Client: The target is a bacterial TrpR-like protein: MVKIGKKEKNGELYKAILQLKDEQECYDFFQDLCTVSELRSMEQRFEVASLLDDGMIYNDILERTGASSATISRVNRSLSYGTGAYEKLFRRIKRKQDDEPV

The starting minibinder is: SIIDEIRAIIAELEIIIASLAKAVKAQEAIVEALEAAGGDGNEDEISKNLKILDGLETPFDEKAFQLKVNQEELERRLNQ

Consultant: All the structures and outcomes we discuss are computed predictions, not experimental measurements.

Client: What does F60Y+A64S+N70Y do in the first round?

Consultant: It ranks worse than the start, which remains the parent sequence, the design that new replacements build on. All three sites lie in binder helix 2. Originally, Phe60 rests against target Arg77, Ala64 grazes target Tyr58 and Ser73, and Asn70 has no lasting contact. The variant cannot be placed reliably on the target, so its contacts are unknown, and no single replacement can be blamed.

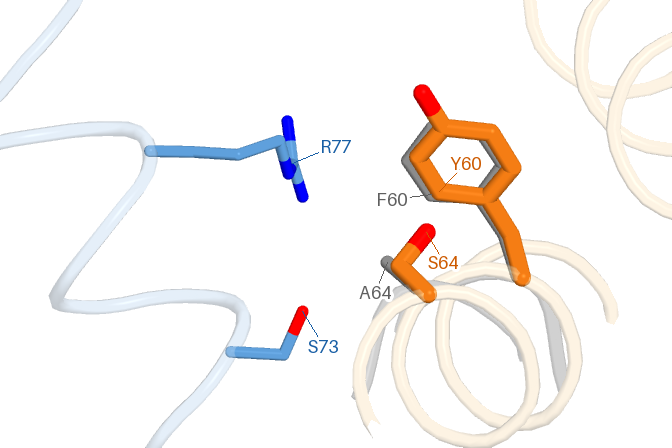
F60Y and A64S near target Ser73 and Arg77, with old side chains in gray, new ones in orange and target residues in blue. Only one of the repeated predictions is pictured each time, with dashes for its possible hydrogen bonds; only those that persist from model to model count as bonds in the text.

Client: What about E35L, in helix 1?

Consultant: The predicted effect is strongly positive, and this becomes the parent sequence. Binder Glu35 only brushes target Gly5, whereas Leu35 lightly touches target Val2. The binder also shifts position, and its Glu72 loses a hydrogen bond to the backbone of target Tyr58. A nonpolar side chain may suit the target's largely hydrophobic N-terminus, though such light contact does not fully explain so large a gain.

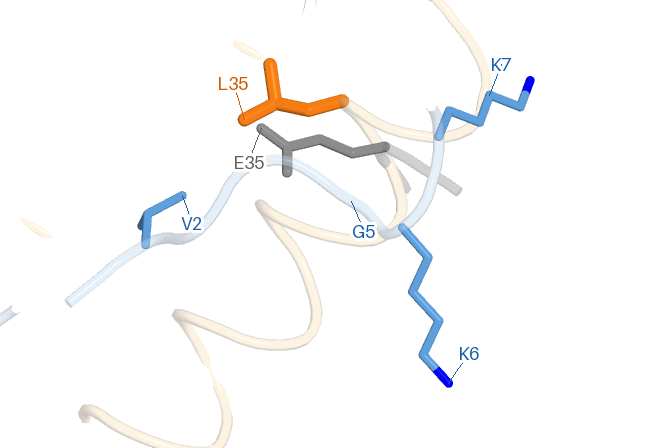
E35L with target Val2, Gly5, Lys6 and Lys7.

Client: How does E28K fare on that same helix?

Consultant: It ranks far worse than the parent sequence. Binder Glu28 lies against target Met1 and Val2 and hydrogen-bonds to the Met1 backbone, while Lys28 makes no persistent contact. A carboxylate can accept a hydrogen bond from a backbone nitrogen and a charged lysine cannot, so the binder probably loses an anchor.

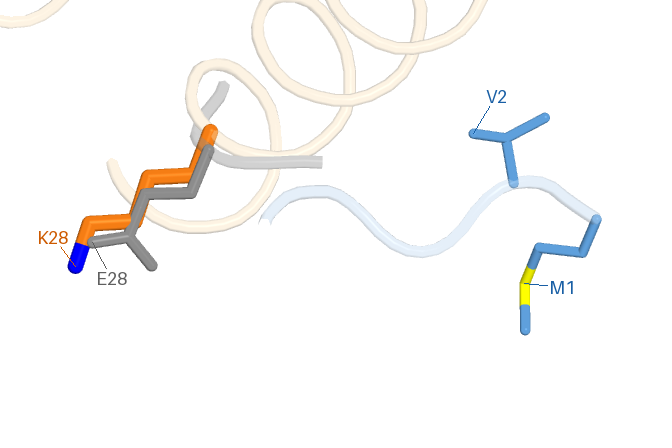
E28K beside target Met1 and Val2.

Client: And F60Y by itself?

Consultant: The predicted effect is about neutral, so the parent sequence stays. Binder Tyr60 leans on target Arg77 just as Phe60 does. Either ring offers a flat surface to arginine, and the hydroxyl appears to add little. This suggests that the first round's setback involves the other replacements or their combination, although the parent sequence there is different.

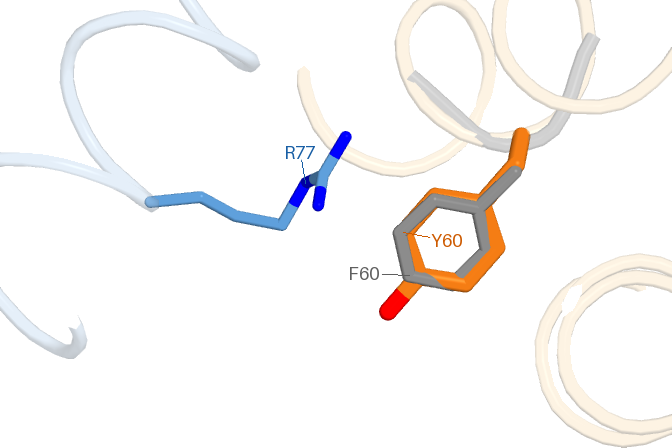
F60Y next to target Arg77.

Client: What happens with F60I+A64L+E72A?

Consultant: The calculation strongly disfavors it. In the parent sequence, these helix 2 residues meet target Arg77, Ser73 and Ile57 respectively, Ala64 only faintly. The variant has no dependable bound arrangement. Losing the ring at 60, crowding position 64 or shortening residue 72 could each contribute, but this round cannot separate them.

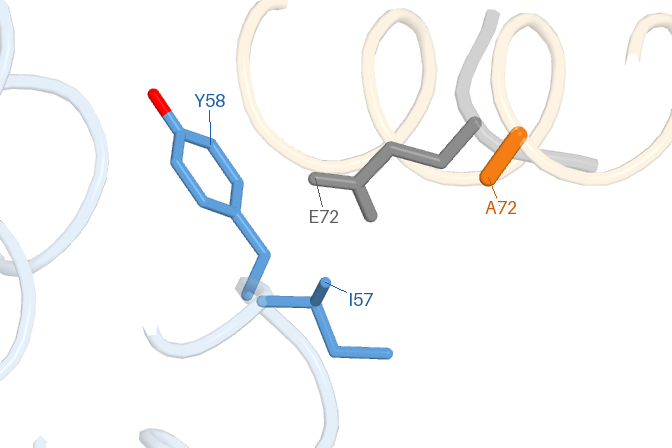
E72A overlaid on the parent's pose, with target Ile57 and Tyr58.

Client: What does the calculation make of E28I?

Consultant: It is predicted to weaken binding and is not kept. Binder Ile28 retains neither the glutamate's hydrogen bond to target Met1 nor its contact with Met1 and Val2. Although those target residues are hydrophobic, a hydrophobic partner is apparently not enough here. Together with the lysine result, this points to the hydrogen bond as the valuable feature.

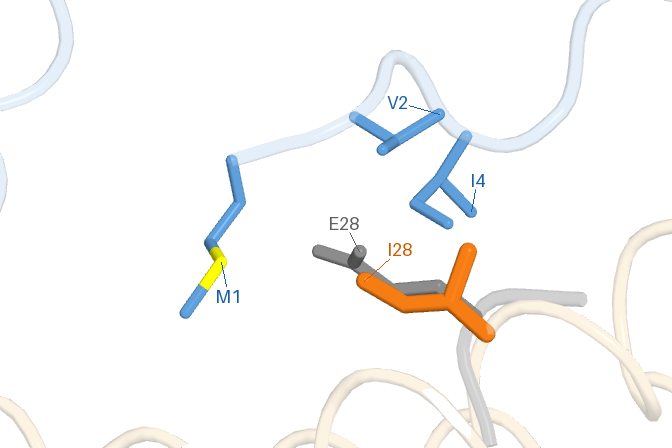
E28I with target Met1, Val2 and Ile4.

Client: Where does S19P+S47K+V69A land?

Consultant: It ranks better, and all three replacements enter the parent sequence. Binder positions 19, in helix 1, and 47, in helix 2, have no stable contact before or after. Val69 sits against target Asn59, while the smaller Ala69 just skims Tyr58 and Asn59. Elsewhere, binder Asp61 gains a hydrogen bond to target Ser73, and binder Glu72 recovers its bond to the Tyr58 backbone. Alanine may let helix 2 settle closer, but proline can reshape a helix, so the credit belongs to the set.

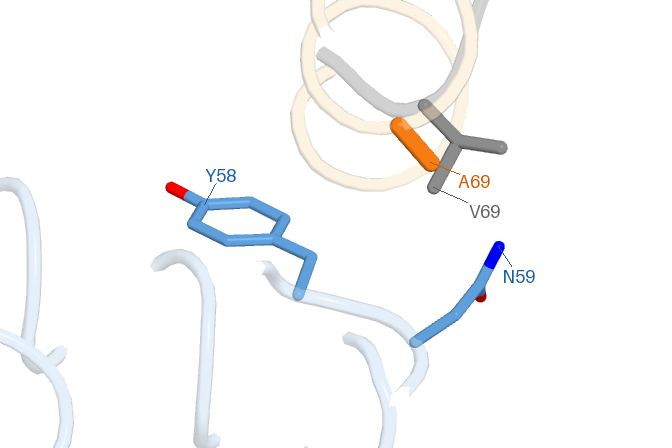
V69A beside target Tyr58 and Asn59.

Client: What is the effect of E57K?

Consultant: It is predicted to weaken binding greatly. Glu57, in binder helix 2, forms salt bridges with target Arg74 and Arg77, whereas Lys57 hardly reaches target Met1 and Arg74. Binder Glu32 also loses its hold on target Val2 and Lys3, and binder Asp61 loses a hydrogen bond to Ser73. Removing the arginines' acidic partner probably unsettles the interface, and the new positive charge may add repulsion.

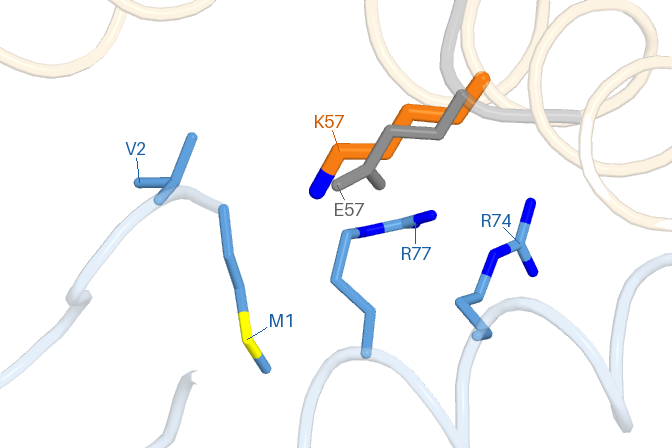
E57K with target Met1, Val2, Arg74 and Arg77.

Client: And within the combination E32Y+E57K+E72Y?

Consultant: That ranks far worse too. In the parent sequence, Glu32 touches target Val2 and hydrogen-bonds to the Lys3 backbone, while Glu72 touches target Ile57 and Tyr58 and bonds to the Tyr58 backbone. No trustworthy complex emerges once these and Glu57 are replaced. Since E57K is so damaging alone, we learn little about the tyrosines.

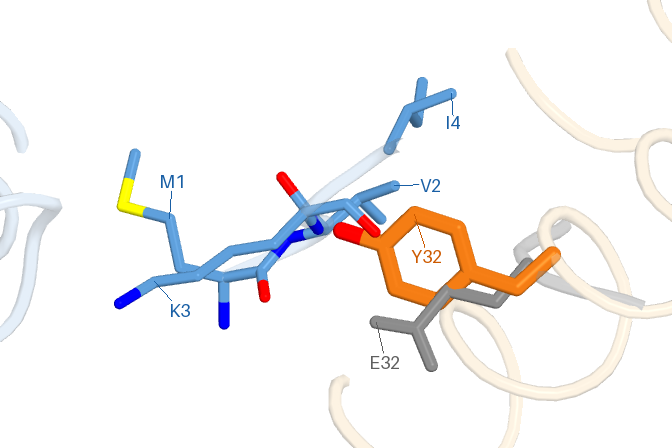
E32Y overlaid on the parent's pose, with target Met1, Val2, Lys3 and Ile4.

Client: How does the round with A64M+F65D+E72K turn out?

Consultant: Its predicted effect is sharply negative. Binder Phe65 normally nestles among target Tyr58, Leu62, Ser69 and Ile72, with Ala64 at the fringe and Glu72 bonded to the Tyr58 backbone. The variant's placement is uncertain. Putting aspartate into a mostly nonpolar patch is a plausible cause, because burying a charge is costly, but the larger residue at 64 and the charge reversal at 72 may also matter.

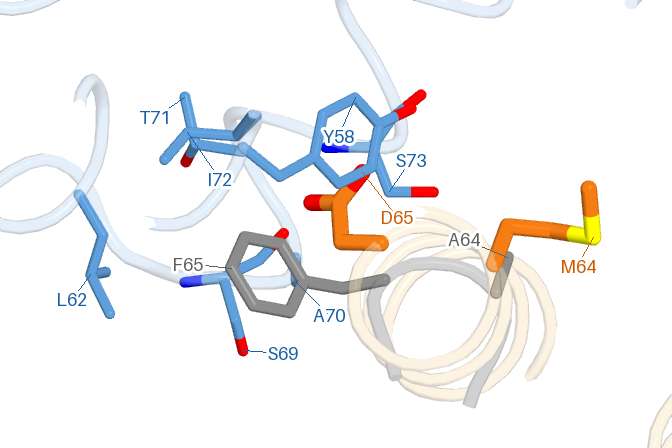
F65D and A64M overlaid on the parent's pose, near target Tyr58, Leu62, Ser69, Ile72 and Ser73.

Client: What about D61G?

Consultant: This is heavily disfavored by the calculation. Asp61, in binder helix 2, fits against target Ala70, Ser73 and Arg74, hydrogen-bonds to Ser73 and forms a salt bridge with Arg77. Gly61 keeps only a backbone hydrogen bond to Ser73. Binder Phe65 picks up contacts with target Asn59 and Ser73, but these do not compensate. The likely cost is an unfilled space in the interface, perhaps compounded by glycine's tendency to loosen helices.

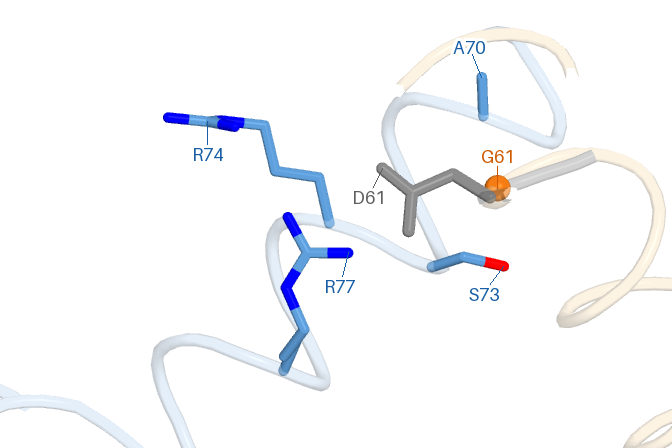
D61G with target Ala70, Ser73, Arg74 and Arg77.

Client: How does E28K+L35I+F65Y compare?

Consultant: It ranks far worse. In the current parent sequence, Glu28 holds target Met1 and Val2, Leu35 rests on target Ile4, and Phe65 occupies the patch around target Tyr58. The variant's contacts cannot be read with confidence. E28K alone could account for the drop, so neither of the more conservative replacements can be judged.

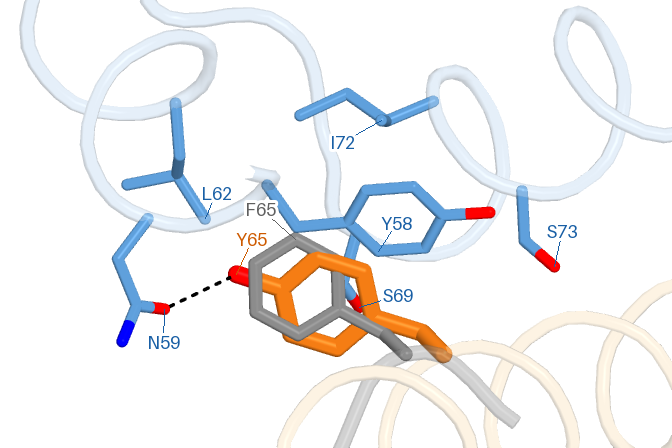
F65Y among target Tyr58, Asn59, Leu62, Ser69, Ile72 and Ser73.

Client: What does E57I give?

Consultant: A large negative predicted effect. Binder Ile57 has no consistent contact, so the glutamate's salt bridges to target Arg74 and Arg77 vanish. Binder Asp61 also loses packing and a hydrogen bond with target Ser73. Because isoleucine is uncharged, repulsion is not needed for a large loss here. The acidic group itself seems to matter.

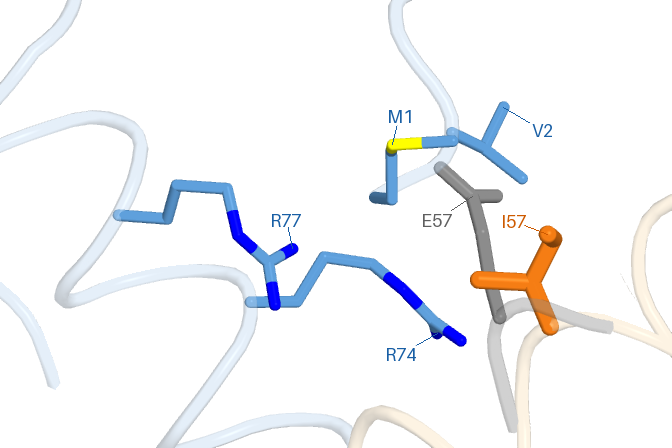
E57I with target Met1, Val2, Arg74 and Arg77.

Client: And V31M+D40W+K68F?

Consultant: Binding is predicted to weaken substantially. In the parent sequence, Val31 in helix 1 contacts target Val2, Asp40 in the loop forms a salt bridge with target Lys9, and Lys68 in helix 2 lies along target Tyr58. The variant finds no convincing position on the target. Added bulk and the missing acid are both possible causes, and neither is isolated.

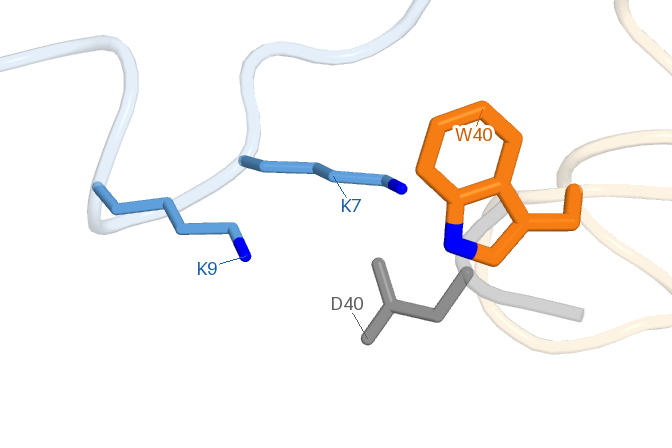
D40W overlaid on the parent's pose, with target Lys7 and Lys9.

Client: What comes of E32N?

Consultant: It ranks about level with the parent sequence and is not carried forward. Binder Glu32 has contact with target Val2 and a hydrogen bond to the Lys3 backbone, whereas Asn32 only grazes Met1, Val2 and Lys3. Binder Leu35 also comes away from target Ile4. The contacts do not explain why this costs so little, which shows that a modelled hydrogen bond need not be essential.

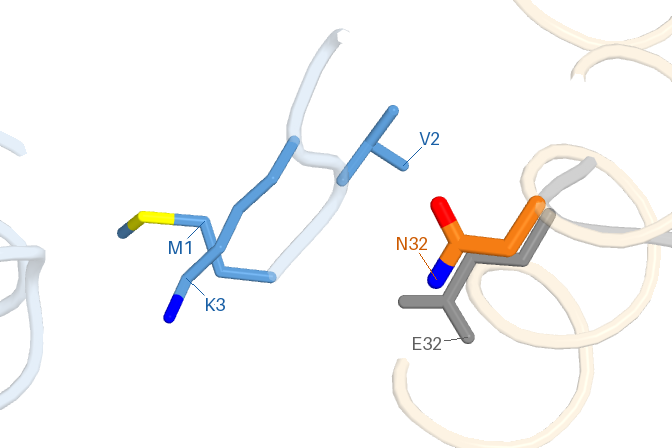
E32N beside target Met1, Val2 and Lys3.

Client: How about D61F?

Consultant: The calculation has no real preference, so Asp61 stays. Binder Phe61 gives up the salt bridge and the side-chain hydrogen bond, but covers target Ala70, Ser73, Arg74 and Arg77 and keeps the backbone bond to Ser73. Binder Phe60 loses its contact with Arg77. Ring packing apparently makes up for the polar interactions. Set beside the glycine result, this suggests that filling the site matters more than charge.

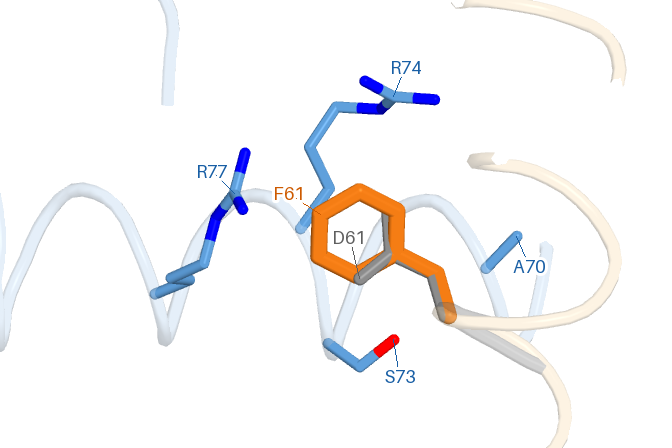
D61F with target Ala70, Ser73, Arg74 and Arg77.

Client: What is the outcome for I17L+G39D+F60Y?

Consultant: It is favored by the calculation and becomes the parent sequence. Binder positions 17, in helix 1, and 39, in the loop, make no sustained contact in either form, and Tyr60 keeps the ring against target Arg77. The contacts offer no clear reason for the gain. F60Y alone is neutral in an earlier parent sequence, so effects on the binder's own fold or charge are possible but unproven.

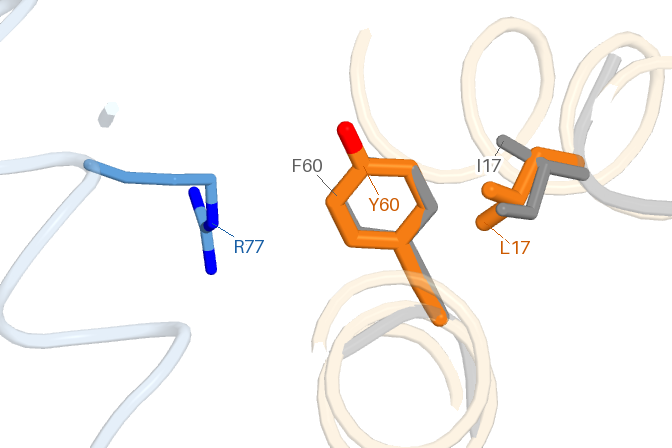
F60Y and I17L, with target Arg77.

Client: How does E28S+E57K+F65D do?

Consultant: It ranks far worse, and the parent sequence is unchanged. Before the replacements, binder Glu28 hydrogen-bonds to the backbone of target Met1, binder Glu57 forms salt bridges with target Arg74 and Arg77, and binder Phe65 sits among target Tyr58, Leu62, Ser69 and Ile72. The prediction cannot settle where the variant lies, so its contacts are unknown. Three separate contact areas change at once, but E57K alone is already very costly in an earlier round, so the parts played by the serine and the aspartate remain open.

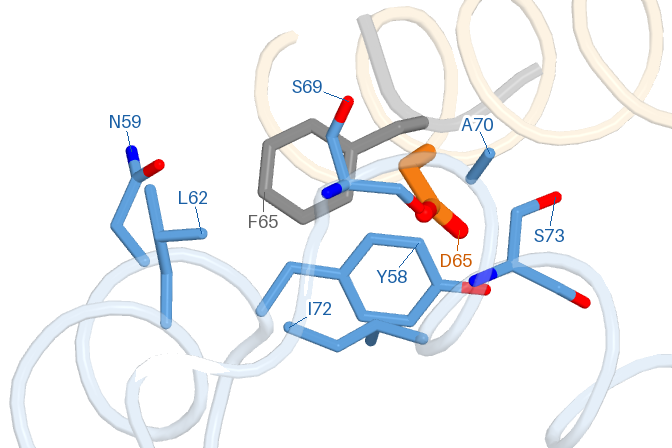
F65D overlaid on the parent's pose, among target Tyr58, Leu62, Ser69, Ile72 and Ser73.

Client: Which design ranks best overall?

Consultant: The one from the I17L+G39D+F60Y round, which ranks far better than the start and has a confidently predicted interface. It carries I17L+S19P+E35L+G39D+S47K+F60Y+V69A, and its sequence is: SIIDEIRAIIAELEIILAPLAKAVKAQEAIVEALLAAGDDGNEDEIKKNLKILDGLETPYDEKAFQLKANQEELERRLNQ

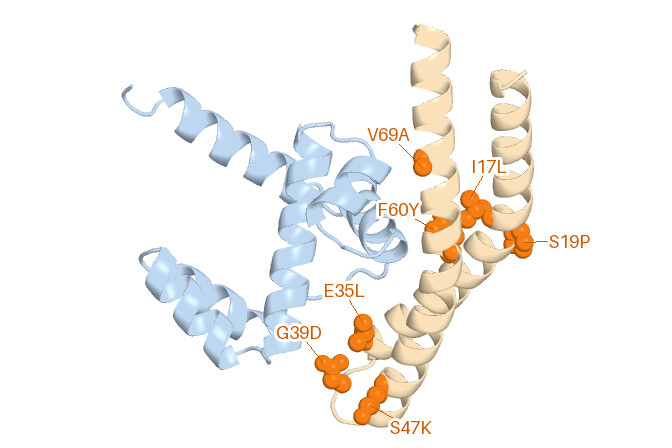
The whole final complex, with the target in pale blue, the binder in pale orange and side chains that differ from the start as orange spheres.

Client: So what does this target want from a binder?

Consultant: The predictions favor engaging three areas. At the target's N-terminus, they favor glutamate at binder position 28 to bond with the Met1 backbone, and leucine at 35 near Ile4, the only single replacement to give a large gain. Binder Val31 and Glu32 add contact with target Val2, though position 32 tolerates asparagine.

At target Arg74 and Arg77, they favor glutamate at binder position 57, and the final design adds a salt bridge from Asp54 to Arg74. Position 61 appears to need a side chain that fills the site, with aspartate and phenylalanine both serving. Either phenylalanine or tyrosine suits position 60.

Around target Tyr58, the favored designs keep binder Phe65 in the nonpolar patch, Lys68 alongside and Glu72 bonded to the backbone, with alanine accepted at 69. The evidence here is less direct, since these positions change only in combinations.

The predictions argue against lysine or isoleucine at binder positions 28 and 57, and against glycine at 61. They also call for care in replacing several interface residues at once, since every such round ranks worse.